# Design review: a minibinder against rubrerythrin

## The starting design and how it sat

The starting design was an 86-residue helical minibinder against a rubrerythrin from Chrysiogenaceae. All structures and binding outcomes here were computed from models of the complex, not measured.

Target sequence: MSKETLISYLNKQLHSEYQAMHTYMYHAATLQNEELAAALREFCREEQNHAIMLMDLIEHMGGVPEASCEVNVDQEDDILSSLVMSIAEEDSAVQMYTMIRDLMETPAQRTIIESTIAEEKRHHAVLQDLLAKAKKQMF

Starting binder: MSDSMDRAMERHRERMEEAEDEDEEEEAILELFQDVLDLAETDDPEEWEEFVEEDYVEELGDDNRFVRKMRQMLLERVDFRKFAEE

The binder met the target with helices 2 and 4. Its Leu30, Phe33, Leu37, Phe66 and Met73 covered a largely nonpolar strip around target Val84, Met85 and Ala88. Binder Phe80 and Phe83 lay around target Tyr9, while binder Arg65 and Lys69 formed salt bridges with target Asp74 and Glu89.

Each variant was built on, and compared with, the reference: the best design up to that point. All swaps were in the binder.

## The polar rim and aromatic contacts

In the variant with p.Gln34Met, p.Glu41Tyr and p.Lys69Asn, predicted recognition of the target was poorer. Binder Gln34 had touched target Val84, and Glu41 had sat near the like-charged target Asp91. Losing the Lys69 salt bridge may have outweighed any relief of that repulsion, but the variant could not be placed reliably enough to tell.

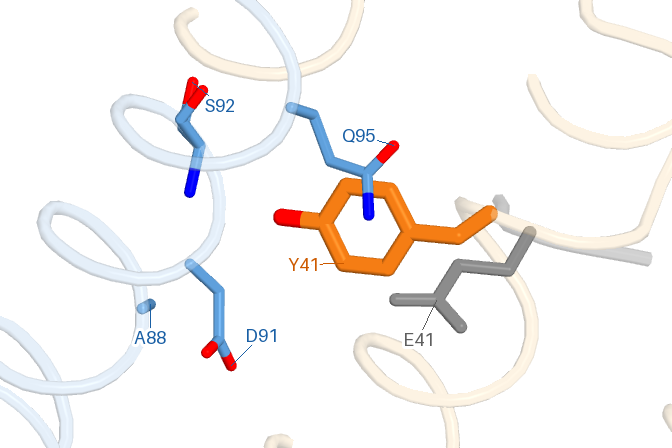
The p.Glu41Tyr swap near target Asp91 and Gln95, with the old side chain gray, the new one orange and target residues blue. Only one of the repeated predictions is pictured each time, with dashes for its possible hydrogen bonds; some don't hold up in repeat predictions, and the text doesn't count them.

It seemed from the model that the p.Phe66Leu, p.Gln72Asn and p.Phe83Leu variant bound far less strongly than the reference. Binder Phe66 had rested against target Ser81 and Met85, and Phe83 against target Met1, Thr5 and Tyr9; Gln72 was marginal. No dependable pose emerged, perhaps because the leucines covered those surfaces less well.

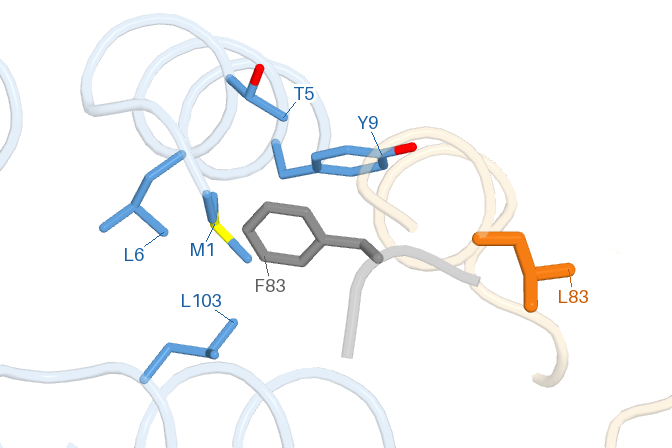
The p.Phe83Leu swap near target Met1, Thr5 and Tyr9, with the variant laid onto the earlier pose.

Once p.Met70Ala, p.Val78Ile and p.Asp79Ser were in the sequence, predicted affinity was essentially unchanged, and the reference stayed. Binder positions 70 and 78 made no lasting contact before or after. Position 79 hydrogen-bonded to target Tyr9 through a backbone interaction, which probably explains why serine served as well as aspartate.

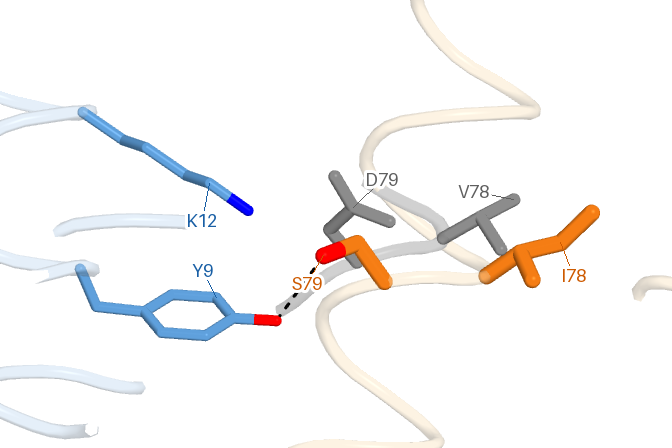
The p.Asp79Ser and p.Val78Ile swaps, with target Tyr9 and Lys12.

The predicted binding outcome for p.Phe33Leu, p.Arg65Asp and p.Lys69Asn was a large loss, with no credible placement on the target. Binder Phe33 had covered target Val84, Met85 and Ala88. Besides shrinking that side chain, the variant removed the positive partners of target Asp74 and Glu89 and put a negative charge in an acidic area, a likely source of repulsion.

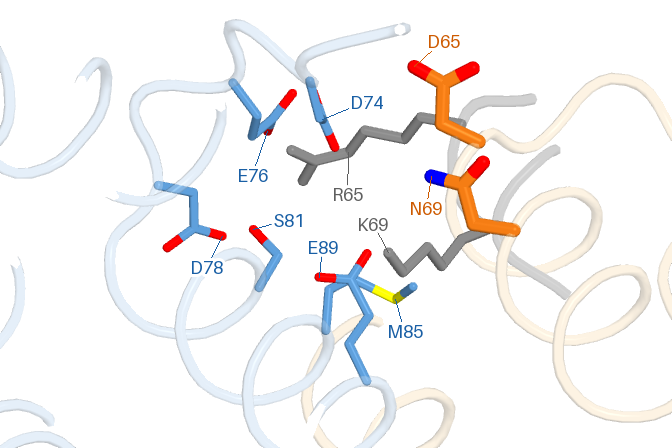
The p.Arg65Asp and p.Lys69Asn swaps, with target Asp74, Glu76 and Glu89.

For p.Phe66Pro, p.Phe80Ser and p.Phe83Tyr, the model expected binding to fall sharply and found no convincing pose. Proline may have disrupted binder helix 4, and serine could hardly replace the Phe80 ring against target Tyr9, Met96, Met99 and Ile100. The effect of adding a hydroxyl to binder Phe83 could not be separated out.

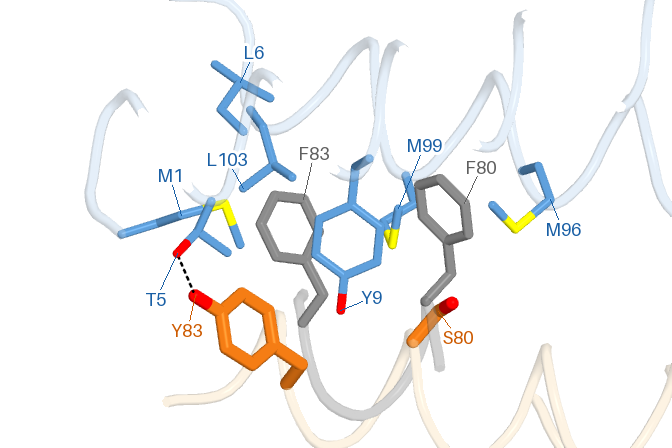
The p.Phe83Tyr and p.Phe80Ser swaps, with target Tyr9, Met96 and Met99.

Combining p.Arg65Trp and p.Phe80His yielded a binder predicted to grip far less firmly, again without a trustworthy pose. Tryptophan lacked the charge that had paired binder Arg65 with target Asp74. Histidine kept a ring at binder position 80 but was probably too polar for its hydrophobic surroundings.

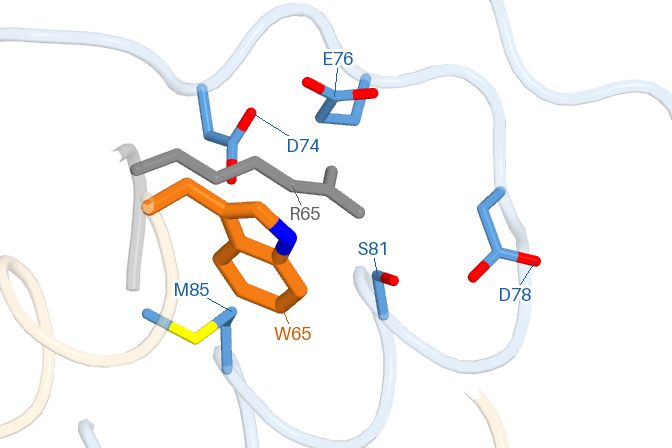
The p.Arg65Trp swap, with target Asp74, Glu76 and Ser81.

## The central strip and its edges

In the p.Phe66Ile and p.Val67Ala variant, predicted recognition was far better, and it became the reference. Binder Ile66 touched target Ser81 and Met85, as phenylalanine had, while position 67 stayed out of contact. The pose shifted, however. Binder Glu27 reached target Lys135, and binder Asp23 reached target Leu80, close to the like-charged Asp78. The binder's Lys69 salt bridge to target Glu89 was lost.

The smaller side chains may have let the helices settle better. Size alone was an incomplete explanation, since the earlier variant containing Leu66 had fared badly, albeit alongside other swaps.

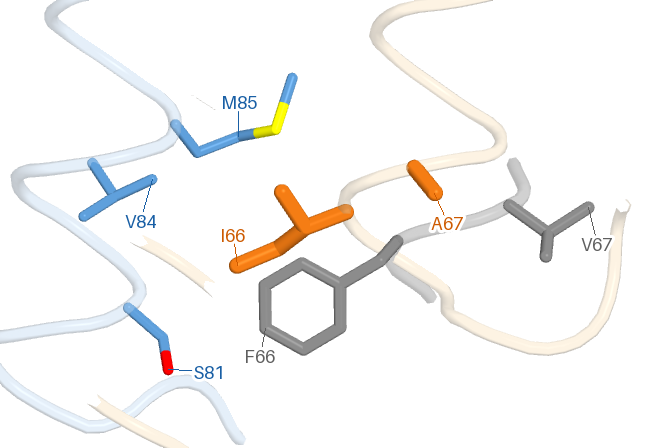
The p.Phe66Ile and p.Val67Ala swaps, with target Ser81, Val84 and Met85.

The p.Glu47Asp and p.Met70Phe variant seemed, in the model, to bind about as strongly as the reference and was not kept. Binder position 47 lay away from the interface. Binder Met70 now touched target Ala88, and phenylalanine extended this to Val84 and Met85, but the broader contact brought no net benefit.

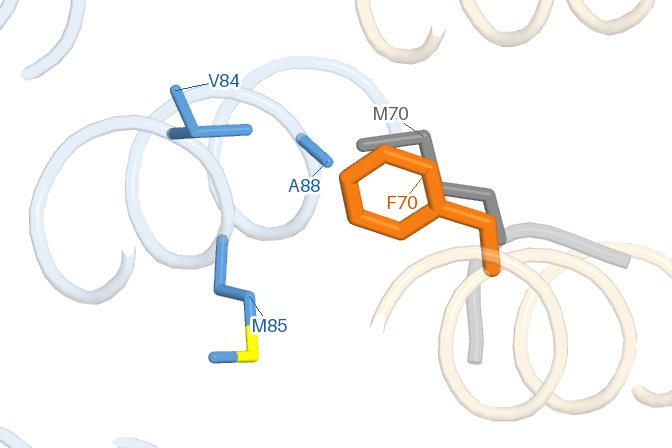
The p.Met70Phe swap, with target Val84, Met85 and Ala88.

With p.Glu26Asp, p.Gln34Leu and p.Glu86Asp in the sequence, predicted affinity was much lower. In the shifted pose, binder Glu26 had hydrogen-bonded to target Ser81, and Gln34 to target Asp91. The shorter Asp26 lost contact, and Leu34 leaned against target Val84 instead. Those missing bonds probably mattered more than the loss of binder Glu86's faint contact with target Met1.

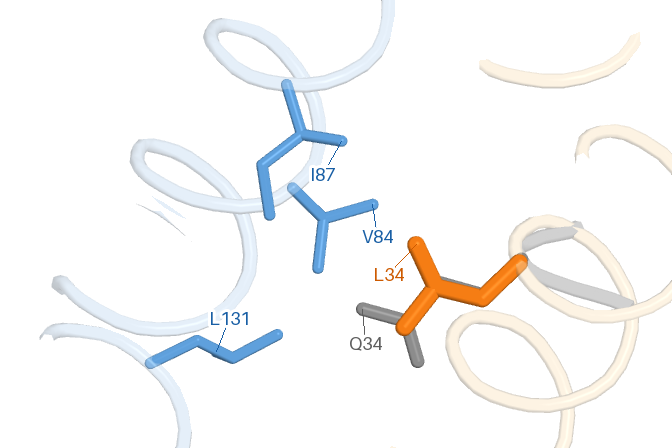
The p.Gln34Leu swap near target Val84, Ile87 and Leu131, with the old binder laid onto the new pose.

For p.Met73Ser and p.Glu85Lys, the predicted binding outcome was a loss. Binder Ser73 hydrogen-bonded to target Ser92 but gave up methionine's packing against target Ala88 and Glu89, apparently a poor trade. Binder position 85 made no steady contact in either form, and the bond between binder Asp79 and target Tyr9 also disappeared.

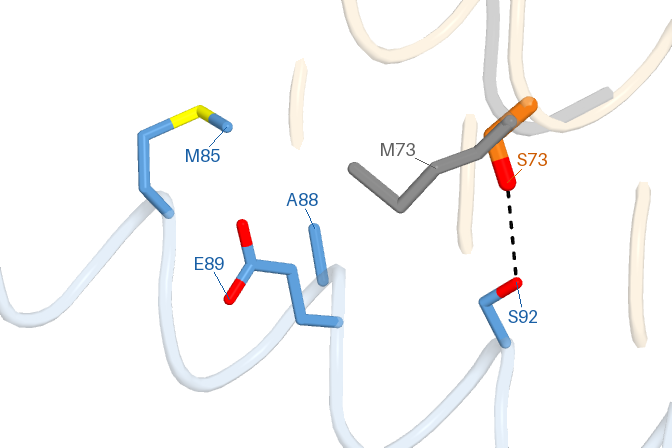
The p.Met73Ser swap, with target Ala88, Glu89 and Ser92.

The model expected binding to rise with p.Met73Leu, p.Asp79Ser and p.Ala84Ile, and this variant became the reference. Binder Leu73 kept the contacts with target Ala88 and Glu89 and added Ser92. Binder Ile84 reached target Met1 and Leu103, where alanine had only grazed Met1. Binder Lys69 switched its salt bridge from target Asp74 back to Glu89.

Binder Ser79 only brushed target Tyr9, whose backbone hydrogen bond passed to binder Phe80. The added nonpolar packing plausibly drove the gain, though no swap was tested alone.

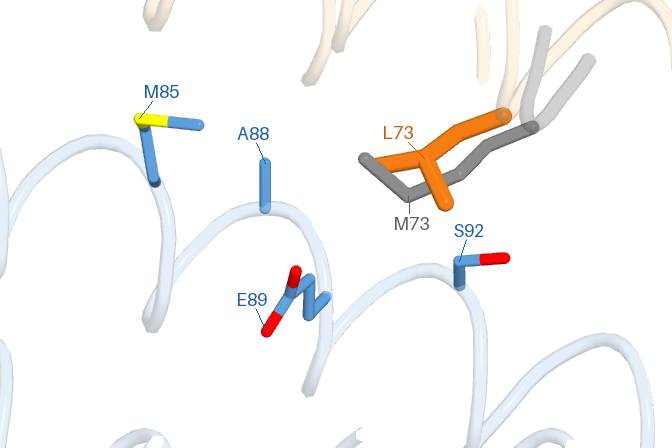
The p.Met73Leu swap, with target Ala88, Glu89 and Ser92.

## Helix 2 and the neighboring surfaces

Together, p.Glu27Asp, p.Gln34Tyr and p.Arg65Lys yielded a binder with a much weaker predicted grip. Binder Asp27 kept the salt bridge to target Lys135 but lost the packing against it. Binder Lys65 still paired with target Asp74 and Asp77, but lost its packing against Asp74 and its hydrogen bond to target Ser81. Binder Tyr34 hydrogen-bonded to target His124 instead of Asp91, and binder Glu41 let go of target Gln95. Preserving charge was apparently not enough.

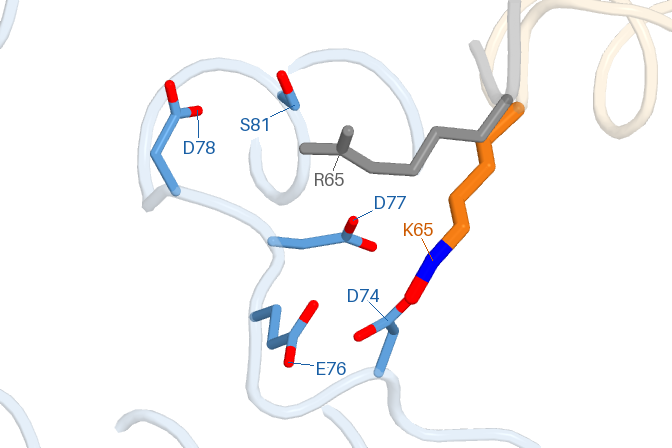
The p.Arg65Lys swap, with target Asp74, Asp77 and Ser81.

In the p.Ser4Ala and p.Glu25Lys variant, predicted recognition was intact, so the reference stood. Neither binder position engaged the target. Binder Glu41 again lost target Gln95, suggesting that this contact was dispensable.

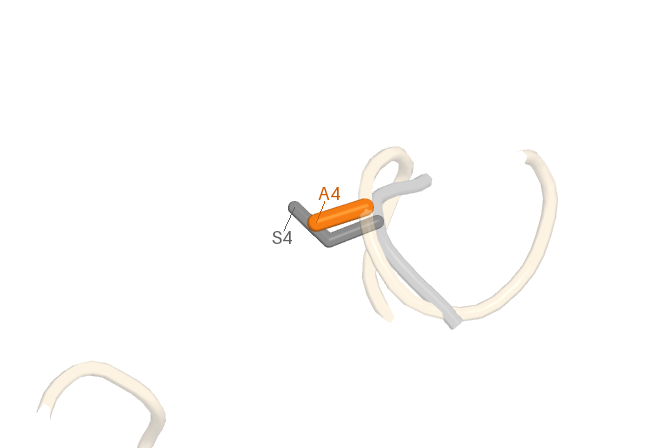
The p.Ser4Ala swap, with no target residue close enough to be drawn.

The p.Phe33Met and p.Ile66Trp variant appeared to bind far less strongly in the model. Binder position 33 moved from target Ala88 to Val84, and position 66 from target Val84 and Met85 to Ser81 and Met85. The pose shifted, pulling binder Asp23 off target Leu80 and ending binder Glu27's packing against target Lys135. New salt bridges elsewhere did not compensate. A bulky ring at 66 may have prevented the seating that isoleucine allowed.

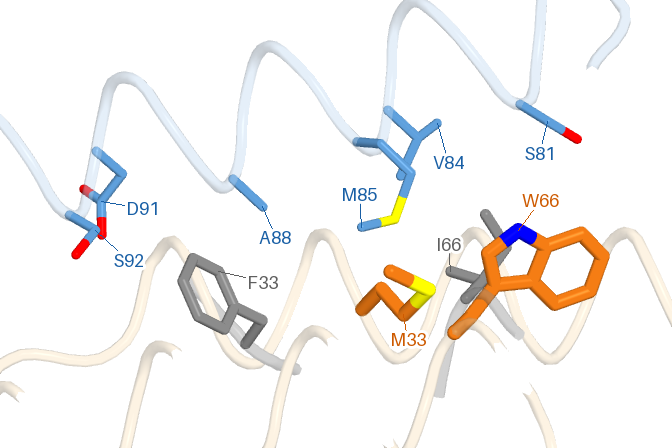
The p.Ile66Trp and p.Phe33Met swaps, with target Ser81, Val84, Met85 and Ala88.

Once p.Glu22Lys, p.Asp23His and p.Arg81Gln were in place, predicted affinity was higher, making this the new reference. Binder Glu22 had made no stable contact, but Lys22 formed a salt bridge with target Asp78. Binder His23 hydrogen-bonded to that same aspartate, which Asp23 had faced with a like charge, and kept the contact with target Leu80. Binder position 81 only skimmed target Met99 either way. Replacing repulsion with attraction was the likeliest explanation.

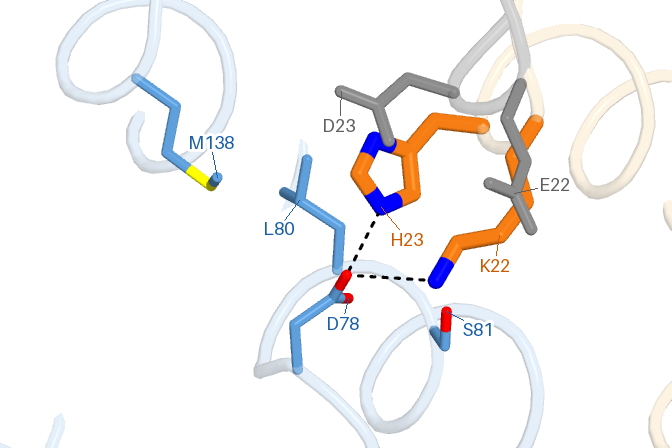
The p.Asp23His and p.Glu22Lys swaps, with target Asp78 and Leu80.

The predicted binding outcome for p.Met9Val, p.Glu41Gln and p.Glu47Asp was a wash, and the swaps were not retained. Binder positions 9 and 47 lay outside the interface. Binder Gln41 still touched target Gln95 but lost the hydrogen bond, again suggesting that the bond contributed little.

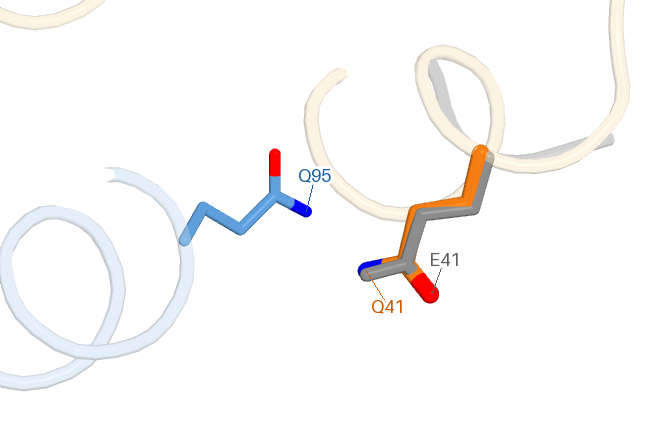
The p.Glu41Gln swap, with target Gln95.

## The final design

The best design was the reference established by p.Glu22Lys, p.Asp23His and p.Arg81Gln. It also carried p.Phe66Ile, p.Val67Ala, p.Met73Leu, p.Asp79Ser and p.Ala84Ile. It was predicted to bind far better than the start, with a confidently modeled interface.

Final binder: MSDSMDRAMERHRERMEEAEDKHEEEEAILELFQDVLDLAETDDPEEWEEFVEEDYVEELGDDNRIARKMRQLLLERVSFQKFIEE

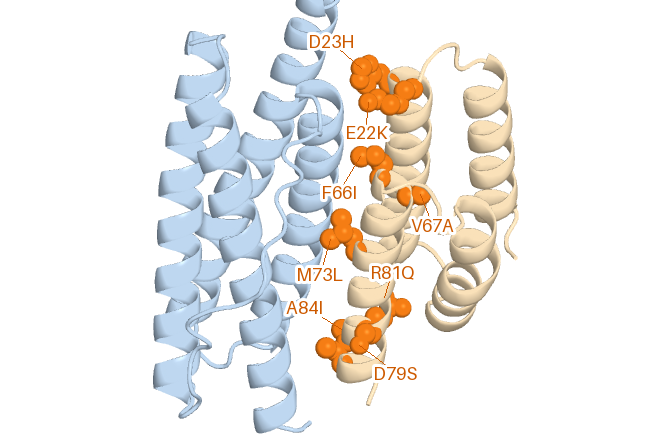
The final complex, with the target pale blue, the binder pale orange and side chains that differ from the start as orange spheres.

## What the target wants from a binder

Because swaps came in groups, these preferences remained inferences. Along the target's Val84, Met85 and Ala88 strip, the predictions favored nonpolar binder residues: Leu30, Phe33, a compact Ile66 (introduced with Ala67) and Leu73. Around target Tyr9, Met99 and Leu103, they favored binder Phe80, Phe83 and Ile84.

At the rim, they favored positive charges and hydrogen-bond donors facing the target's acids: binder Lys22 and His23 at Asp78, Arg65 at Asp74 and Asp77, Lys69 at Glu89, and Gln34 at Asp91. Full-length glutamates at binder positions 26 and 27 suited target Ser81 and Lys135.

The predictions argued against acids facing target Asp74 or Asp78, tryptophan or proline at binder position 66, polar residues at 73 or 80, replacing Gln34 with a hydrophobic side chain, and trading Arg65 away, even for lysine.